# Side-chain replacements in a minibinder against barrier-to-autointegration factor-like protein

The binder covers a largely hydrophobic surface of barrier-to-autointegration factor-like protein, where leucines and aromatic residues project from helices and the neighboring loops supply lysines. All structures and effects on binding described here are computed by a model, and none is measured.

Target sequence: MEFRGSVTNEFSKGKEYYEAETMTNTSQKHKNFVGEPMKEKSVKELAGIGIVLGGRLEEKGFLKAKDVLGQFLLLKQDRDSFKNWLHQVCFARNKQSEDCYRCLREWCDSFI

Starting binder, 88 residues: MKEVIKERKETFKLLMDALIDQMAKENNLSKEQVKALYKIEKKYLKKAVKKAKKYAKNEEDVKKIFKEEKLKFFEEAQKVFEKILKEQ

Co-folded model of the target and the binder:
């Protein structure tokens, strides 16, 4: 009985580490992306865009981060328009699309 | 200083190319219509580089100059794009 309490605590700790690493990795992806020129980076290097969303974007012809940048600019950098489009094109959920929006917005602010 | 200007020129060009390419793809623009948009790109890229070389005293000045020309590019490119769409 008491081992189950200890095991539950270890599972909770393990999940907490996974979630913290995922959050840190998303934050690190953001820092890495906005810290240098975009060049020919893959869409999967955008914050909020992992393997699944990136694959869906690629299927729609958005292979590189600059392709997504083009759409962001066509939508006049409007947050809600861009997040809605990202949901429509690759089924991004609110946090994923918010992370991607801020990543592109900050990159543009830093390099333009 | 010249390396900062070179980097800003490259990223500004990338941004303008990304927009024009998406405009062209999304709306099946003709070669002549795309050429008109790239003329605007060339205009503001030259203006940004020229102003930065002549007036910028530091990296922040370069950033500010390029930001100002970026805004002008967007305004003019959007106007031309909208006119293209109205004229089919």

Binder helix 1 makes most of the contacts, running from target P37, W107, F111 and I112 across L69 and G70 to Q71, L73 and L74. Helix 3 lies against target I112, L73, L74 and K76. Each mutant is made from, and compared with, the incumbent, meaning the best design so far.

## A18Y and L19Q

The predicted effect of A18Y with L19Q is strongly negative. In the starting design, binder A18 rests on target L69, and L19 on target L73 and L74. The mutant cannot be placed reliably on the target. Tyrosine may crowd a close approach, while glutamine puts a polar amide against two leucines.

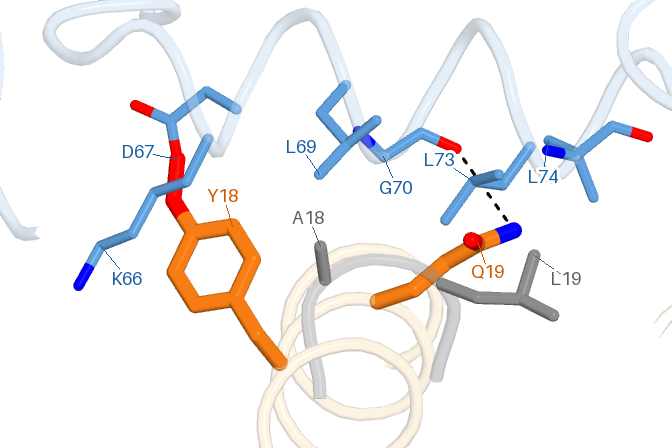
Binder replacements A18Y and L19Q, with old side chains gray and new ones orange, beside target L69, G70, L73 and L74 in blue. Each close-up shows one of several predicted models, with close polar atoms joined by dashes; the description keeps to bonds found in a majority of the models.

## F12Y and E82V

F12Y and E82V together have a negative predicted effect. Binder position 12 still touches target I112, but valine gives up the salt bridge from E82 to target K76. Binder R8 and T11 also lose hydrogen bonds to the backbone of target S110 and F111, respectively, so the cost may be spread across the interface.

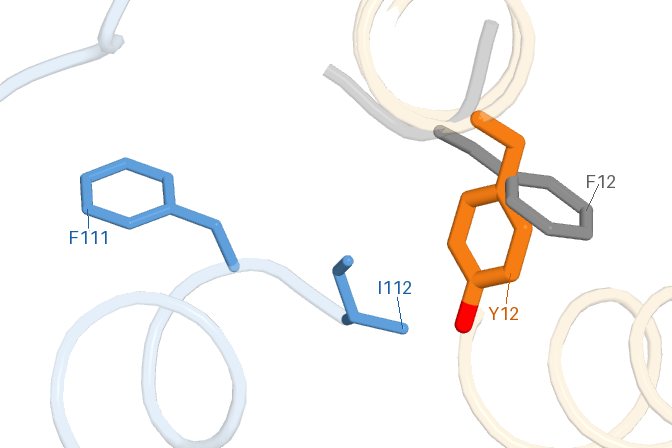
Binder F12Y beside target F111 and I112.

## L15F and Q22L

For L15F with Q22L, the predicted effect is sharply negative. The incumbent's L15 contacts target L73 and I112, while its Q22 lies over target G70, Q71 and L74 and hydrogen-bonds to Q71. No dependable binding arrangement emerges for the mutant. Leucine cannot make that bond, and either new side chain may fit its site poorly.

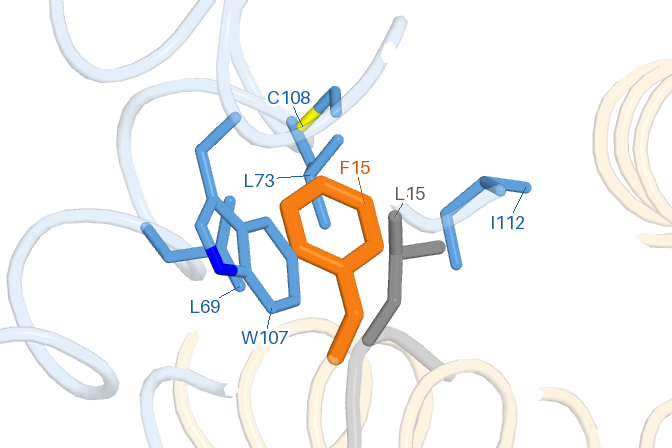
Binder L15F, laid onto the earlier design's pose, with target L69, L73, W107 and I112.

## A18Y and K70M

Combining A18Y with K70M gives a large negative predicted effect. The original residues touch target L69 and I112, respectively, but the mutant's placement is too uncertain to assign contacts. A second loss involving Y18 casts suspicion on the ring, although neither mutant isolates it.

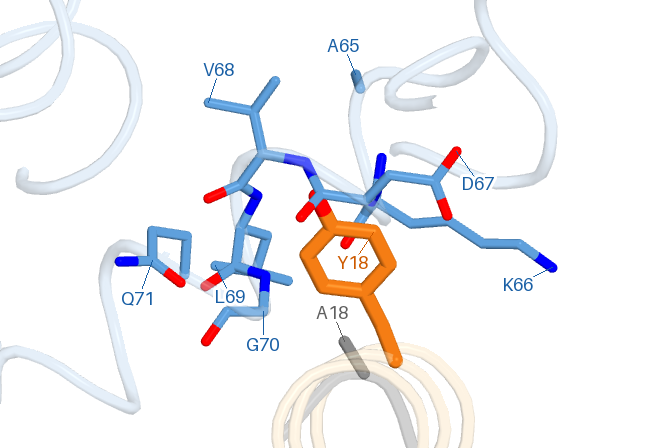
Binder A18Y, superimposed on the earlier pose, near target K66, D67, L69 and G70.

## A18L and L19F

A18L with L19F is also strongly negative in its predicted effect. The incumbent's contacts with target L69, L73 and L74 give way to an unresolved interface. Both replacements are nonpolar and larger, suggesting that shape matters here as well as hydrophobicity.

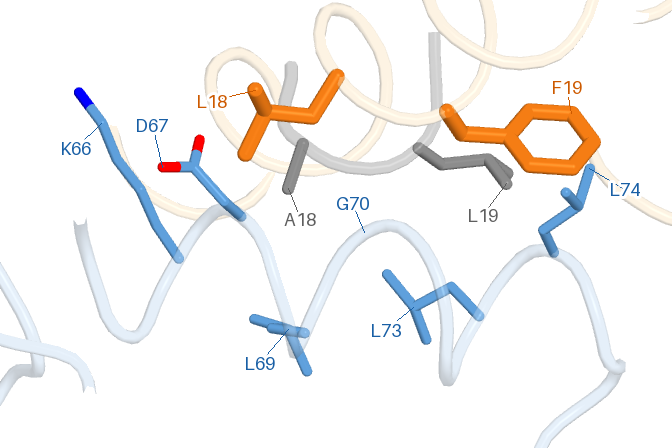
Binder A18L and L19F with target L69, G70, L73 and L74.

## L19W and F74Y

The predicted effect of L19W plus F74Y is negative by a wide margin. Binder W19 keeps target L73 but loses L74, and binder Y74 only grazes the L73 that phenylalanine rests against. Binder T11 also loses contact with target P37 and W107. The larger rings may shift how helix 1 sits.

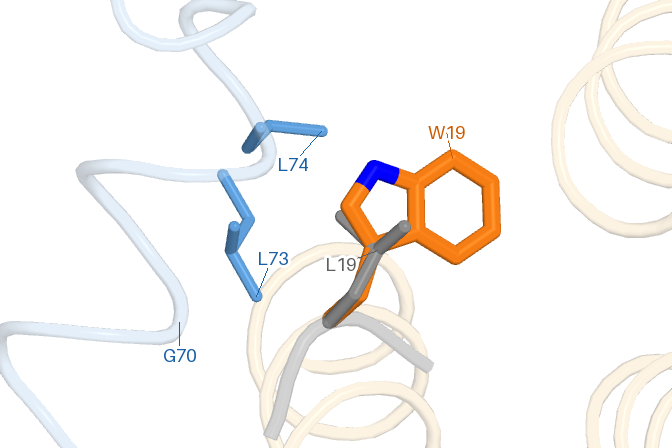
Binder L19W beside target G70, L73 and L74.

## F12Q and L19V

With F12Q and L19V, the predicted effect is heavily negative. The model finds no trustworthy placement for this mutant. Glutamine removes an aromatic partner from target I112, and valine may be too short to span target L73 and L74 as leucine does. The starting design remains the incumbent.

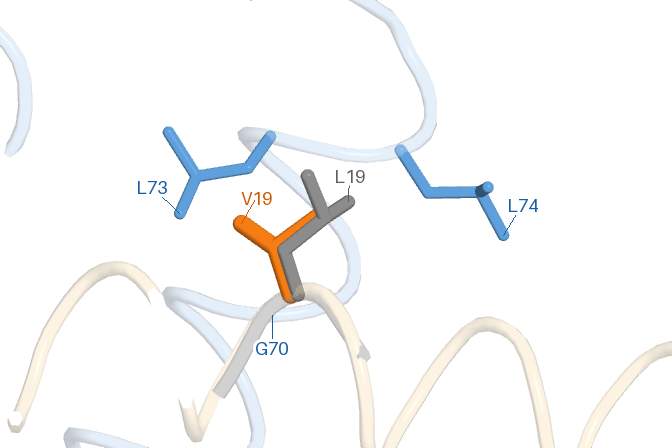
Binder L19V, overlaid on the earlier pose, with target G70, L73 and L74.

## L15I and Q22A

The predicted effect of L15I with Q22A is positive, and this mutant becomes the incumbent. Binder position 15 keeps target I112 and trades L73 for W107. A22 still covers target G70, Q71 and L74, and although glutamine's hydrogen bond to Q71 is gone, binder E26 now supplies one.

A small side chain opposite a glycine may let the helices nest closely, while isoleucine may suit the tryptophan surface. Either could account for the gain, which comes despite some lost contacts at binder R8 and T11.

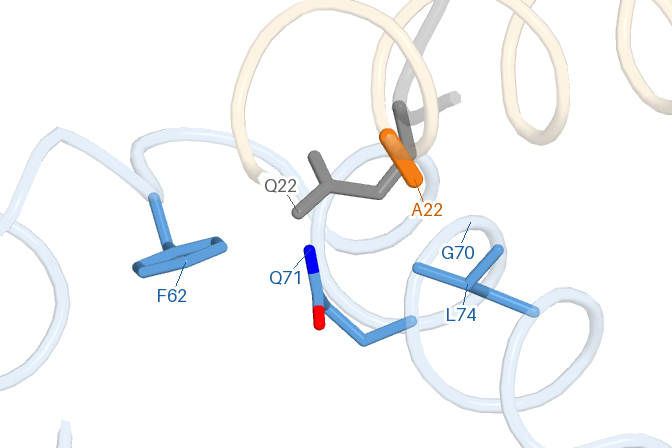
Binder Q22A with target F62, G70, Q71 and L74.

## L14P and Q78E

L14P and Q78E produce a strongly negative predicted effect. The incumbent's L14 touches target M38, K39 and K66, whereas proline holds no lasting contact. Binder position 78 only brushes the target in either form. Proline, which lacks the backbone NH needed for helical hydrogen bonding, is the likelier cause.

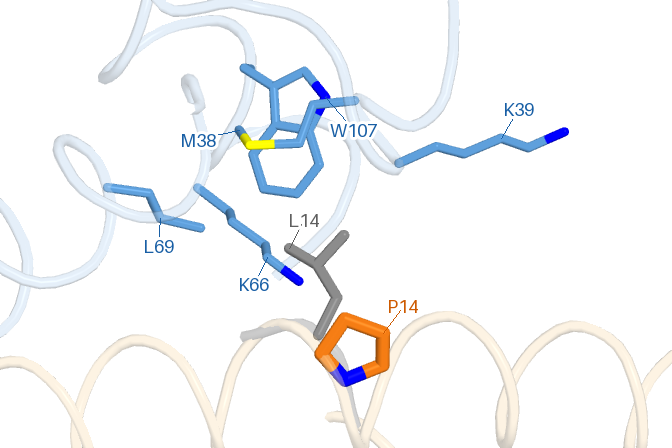
Binder L14P near target M38, K39, K66 and W107.

## R8Y and L19P

Pairing R8Y with L19P has a severely negative predicted effect. In the incumbent, R8 hydrogen-bonds to the backbone of target F111, and L19 spans target L73 and L74. The mutant has no credible position on the target, plausibly because proline distorts helix 1 in the middle of the interface.

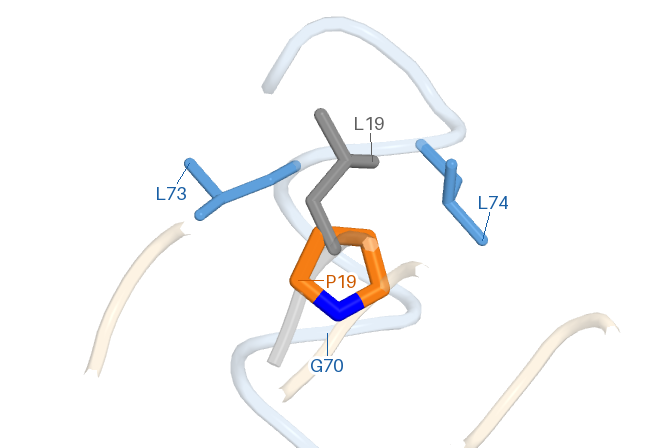
Binder L19P beside target G70, L73 and L74.

## K25R and E26T

For K25R with E26T, the predicted effect is essentially neutral, and the incumbent stays. Like lysine, binder R25 lies on target F62 and hydrogen-bonds to the G61 backbone, though the bond to K60 is lost. T26 retains the hydrogen bond to target Q71 and the contact with L74, and binder E82 gains a salt bridge to target K76. Largely preserved interactions may explain the tie.

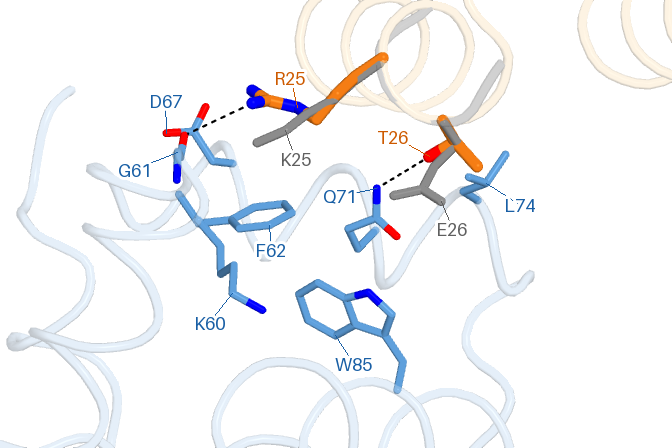
Binder K25R and E26T with target G61, F62, Q71 and L74.

## L14M and I15E

The predicted effect of L14M with I15E is strongly negative. Binder M14 trades target K39 for L69 and W107, while E15 keeps target W107 and I112 and adds L69. The contacts alone do not explain the loss, but burying a carboxylate among nonpolar side chains is probably costly.

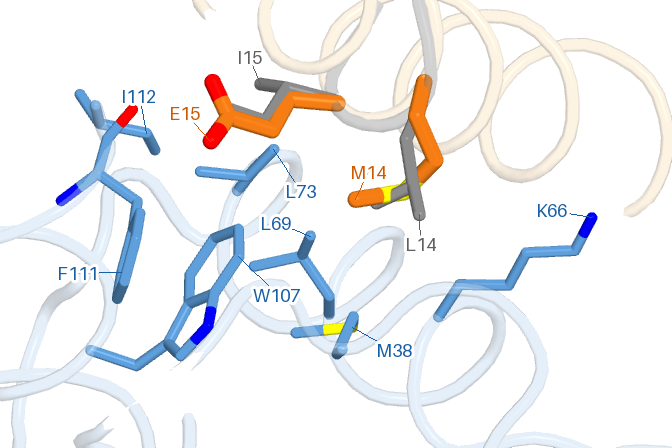
Binder L14M and I15E with target M38, K66, L69, W107 and I112.

## T11W and L19W

T11W and L19W yield a negative predicted effect. Binder position 11 keeps target F111 but exchanges W107 for P37, and W19 again loses target L74. Binder R8 also loses its hydrogen bond to target F111. The bulky indoles may keep helix 1 from settling closely.

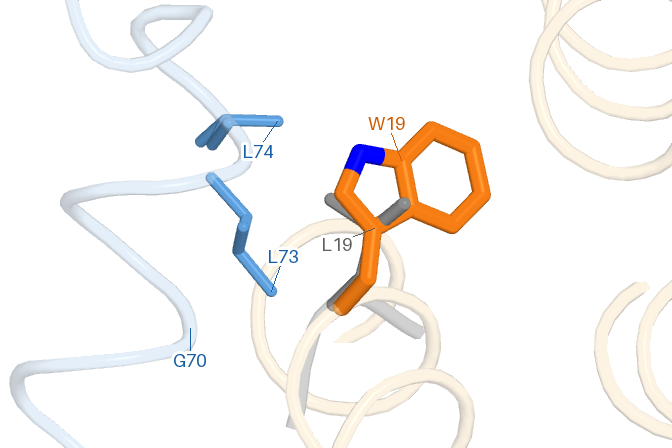
Binder L19W near target G70, L73 and L74.

## R8V and A22N

With R8V and A22N, the predicted effect is sharply negative. Valine cannot make arginine's hydrogen bond to the target F111 backbone and keeps no stable contact. Binder N22 bonds to target Q71 but leaves L74, and binder E26 loses its own bond to Q71. Both ends of the contact strip may suffer.

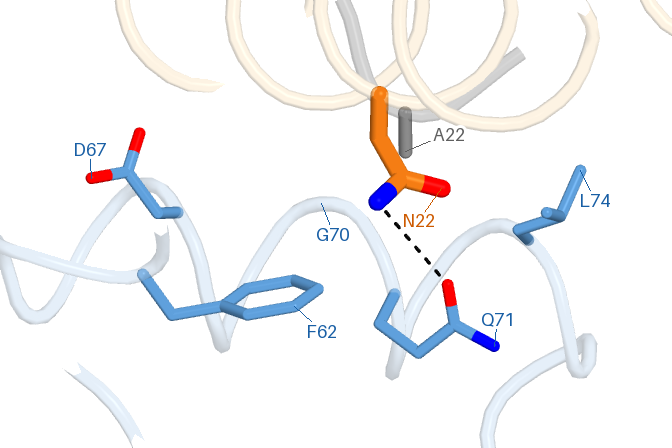
Binder A22N with target G70, Q71 and L74.

## R8V and A18K

R8V plus A18K has a large negative predicted effect, and the modelled complex is unreliable. Valine removes the side chain that bonds to target F111, while lysine brings length and charge to where alanine meets target L69. This again suggests little room at binder position 18.

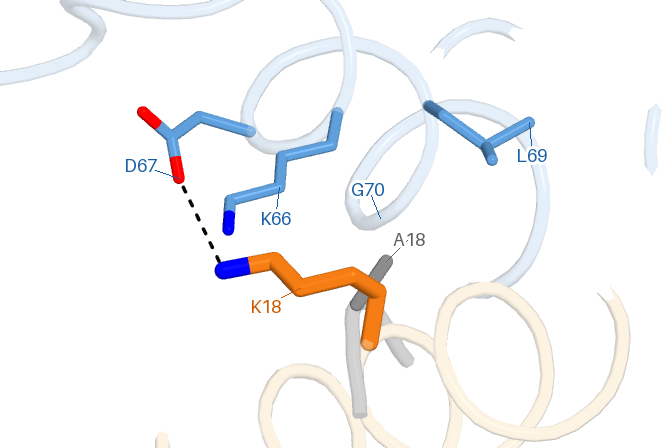
Binder A18K near target K66, D67, L69 and G70.

## K25R and K70I

The predicted effect of K25R with K70I is positive, making this the new incumbent. Binder R25 stays on target F62 and exchanges lysine's backbone hydrogen bonds to target K60 and G61 for a salt bridge with D67. Binder I70 only skims target I112, which lysine rests against.

The salt bridge is a plausible source of the gain. However, K25R with E26T is neutral and lacks that bridge, so arginine cannot take sole credit.

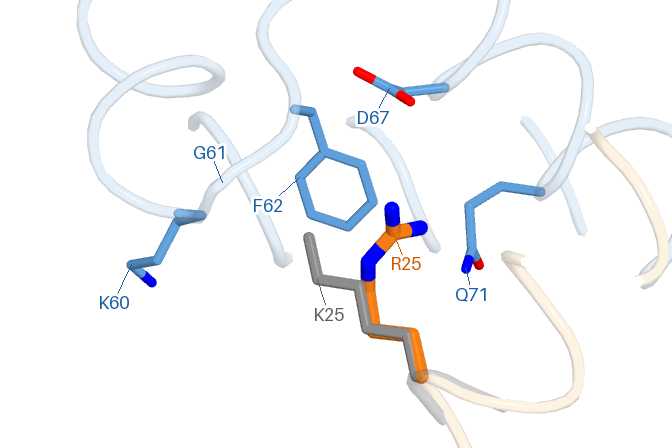
Binder K25R with target K60, G61, F62 and D67.

## E26D and E82V

E26D and E82V have no appreciable predicted effect, so the incumbent stays. The shorter aspartate still hydrogen-bonds to target Q71 and touches L74. Binder V82 makes no lasting contact, but the incumbent's E82 only grazes target K76, so there is probably little to lose.

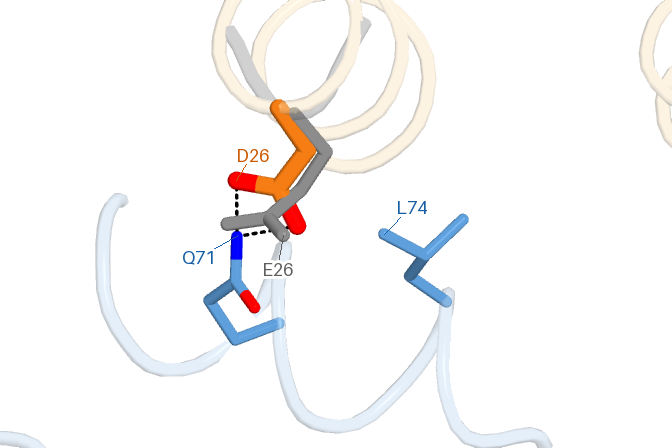
Binder E26D beside target Q71 and L74.

## The resulting design and what the target favors

The best design overall carries L15I, Q22A, K25R and K70I. It is predicted to bind better than the starting design, with a confidently modelled interface.

Final binder: MKEVIKERKETFKLIMDALIDAMARENNLSKEQVKALYKIEKKYLKKAVKKAKKYAKNEEDVKKIFKEEILKFFEEAQKVFEKILKEQ

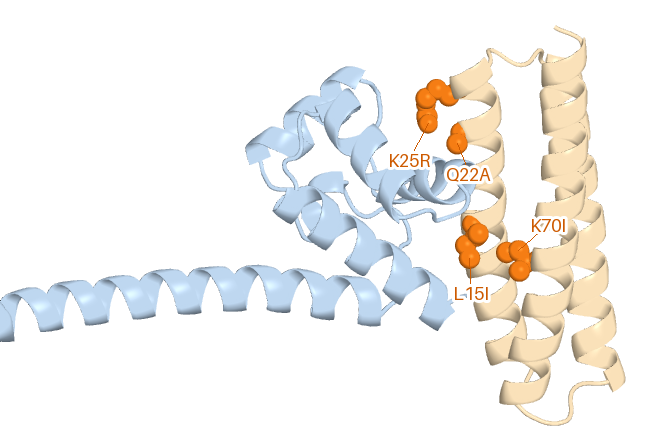
The whole final complex, with the target pale blue, the binder pale orange and the replaced side chains as orange spheres.

The predictions favor a closely fitting, mostly nonpolar face on binder helix 1. Its center has alanines at 18 and 22, opposite target L69 and G70, and leucine at 19 across target L73 and L74. Binder T11, F12 and I15 cover target W107, F111 and I112, while L14 meets target M38.

At the edges, they favor polar partners: binder R8 for the target F111 backbone, R25 for target D67, and a hydrogen-bonding side chain at 26 for target Q71, where glutamate, aspartate and threonine all appear to serve.

They disfavor enlarging position 18, replacing L19 or R8, placing a charge at 15 and putting proline in helix 1. Because every mutant carries two replacements, each single-position preference remains an inference.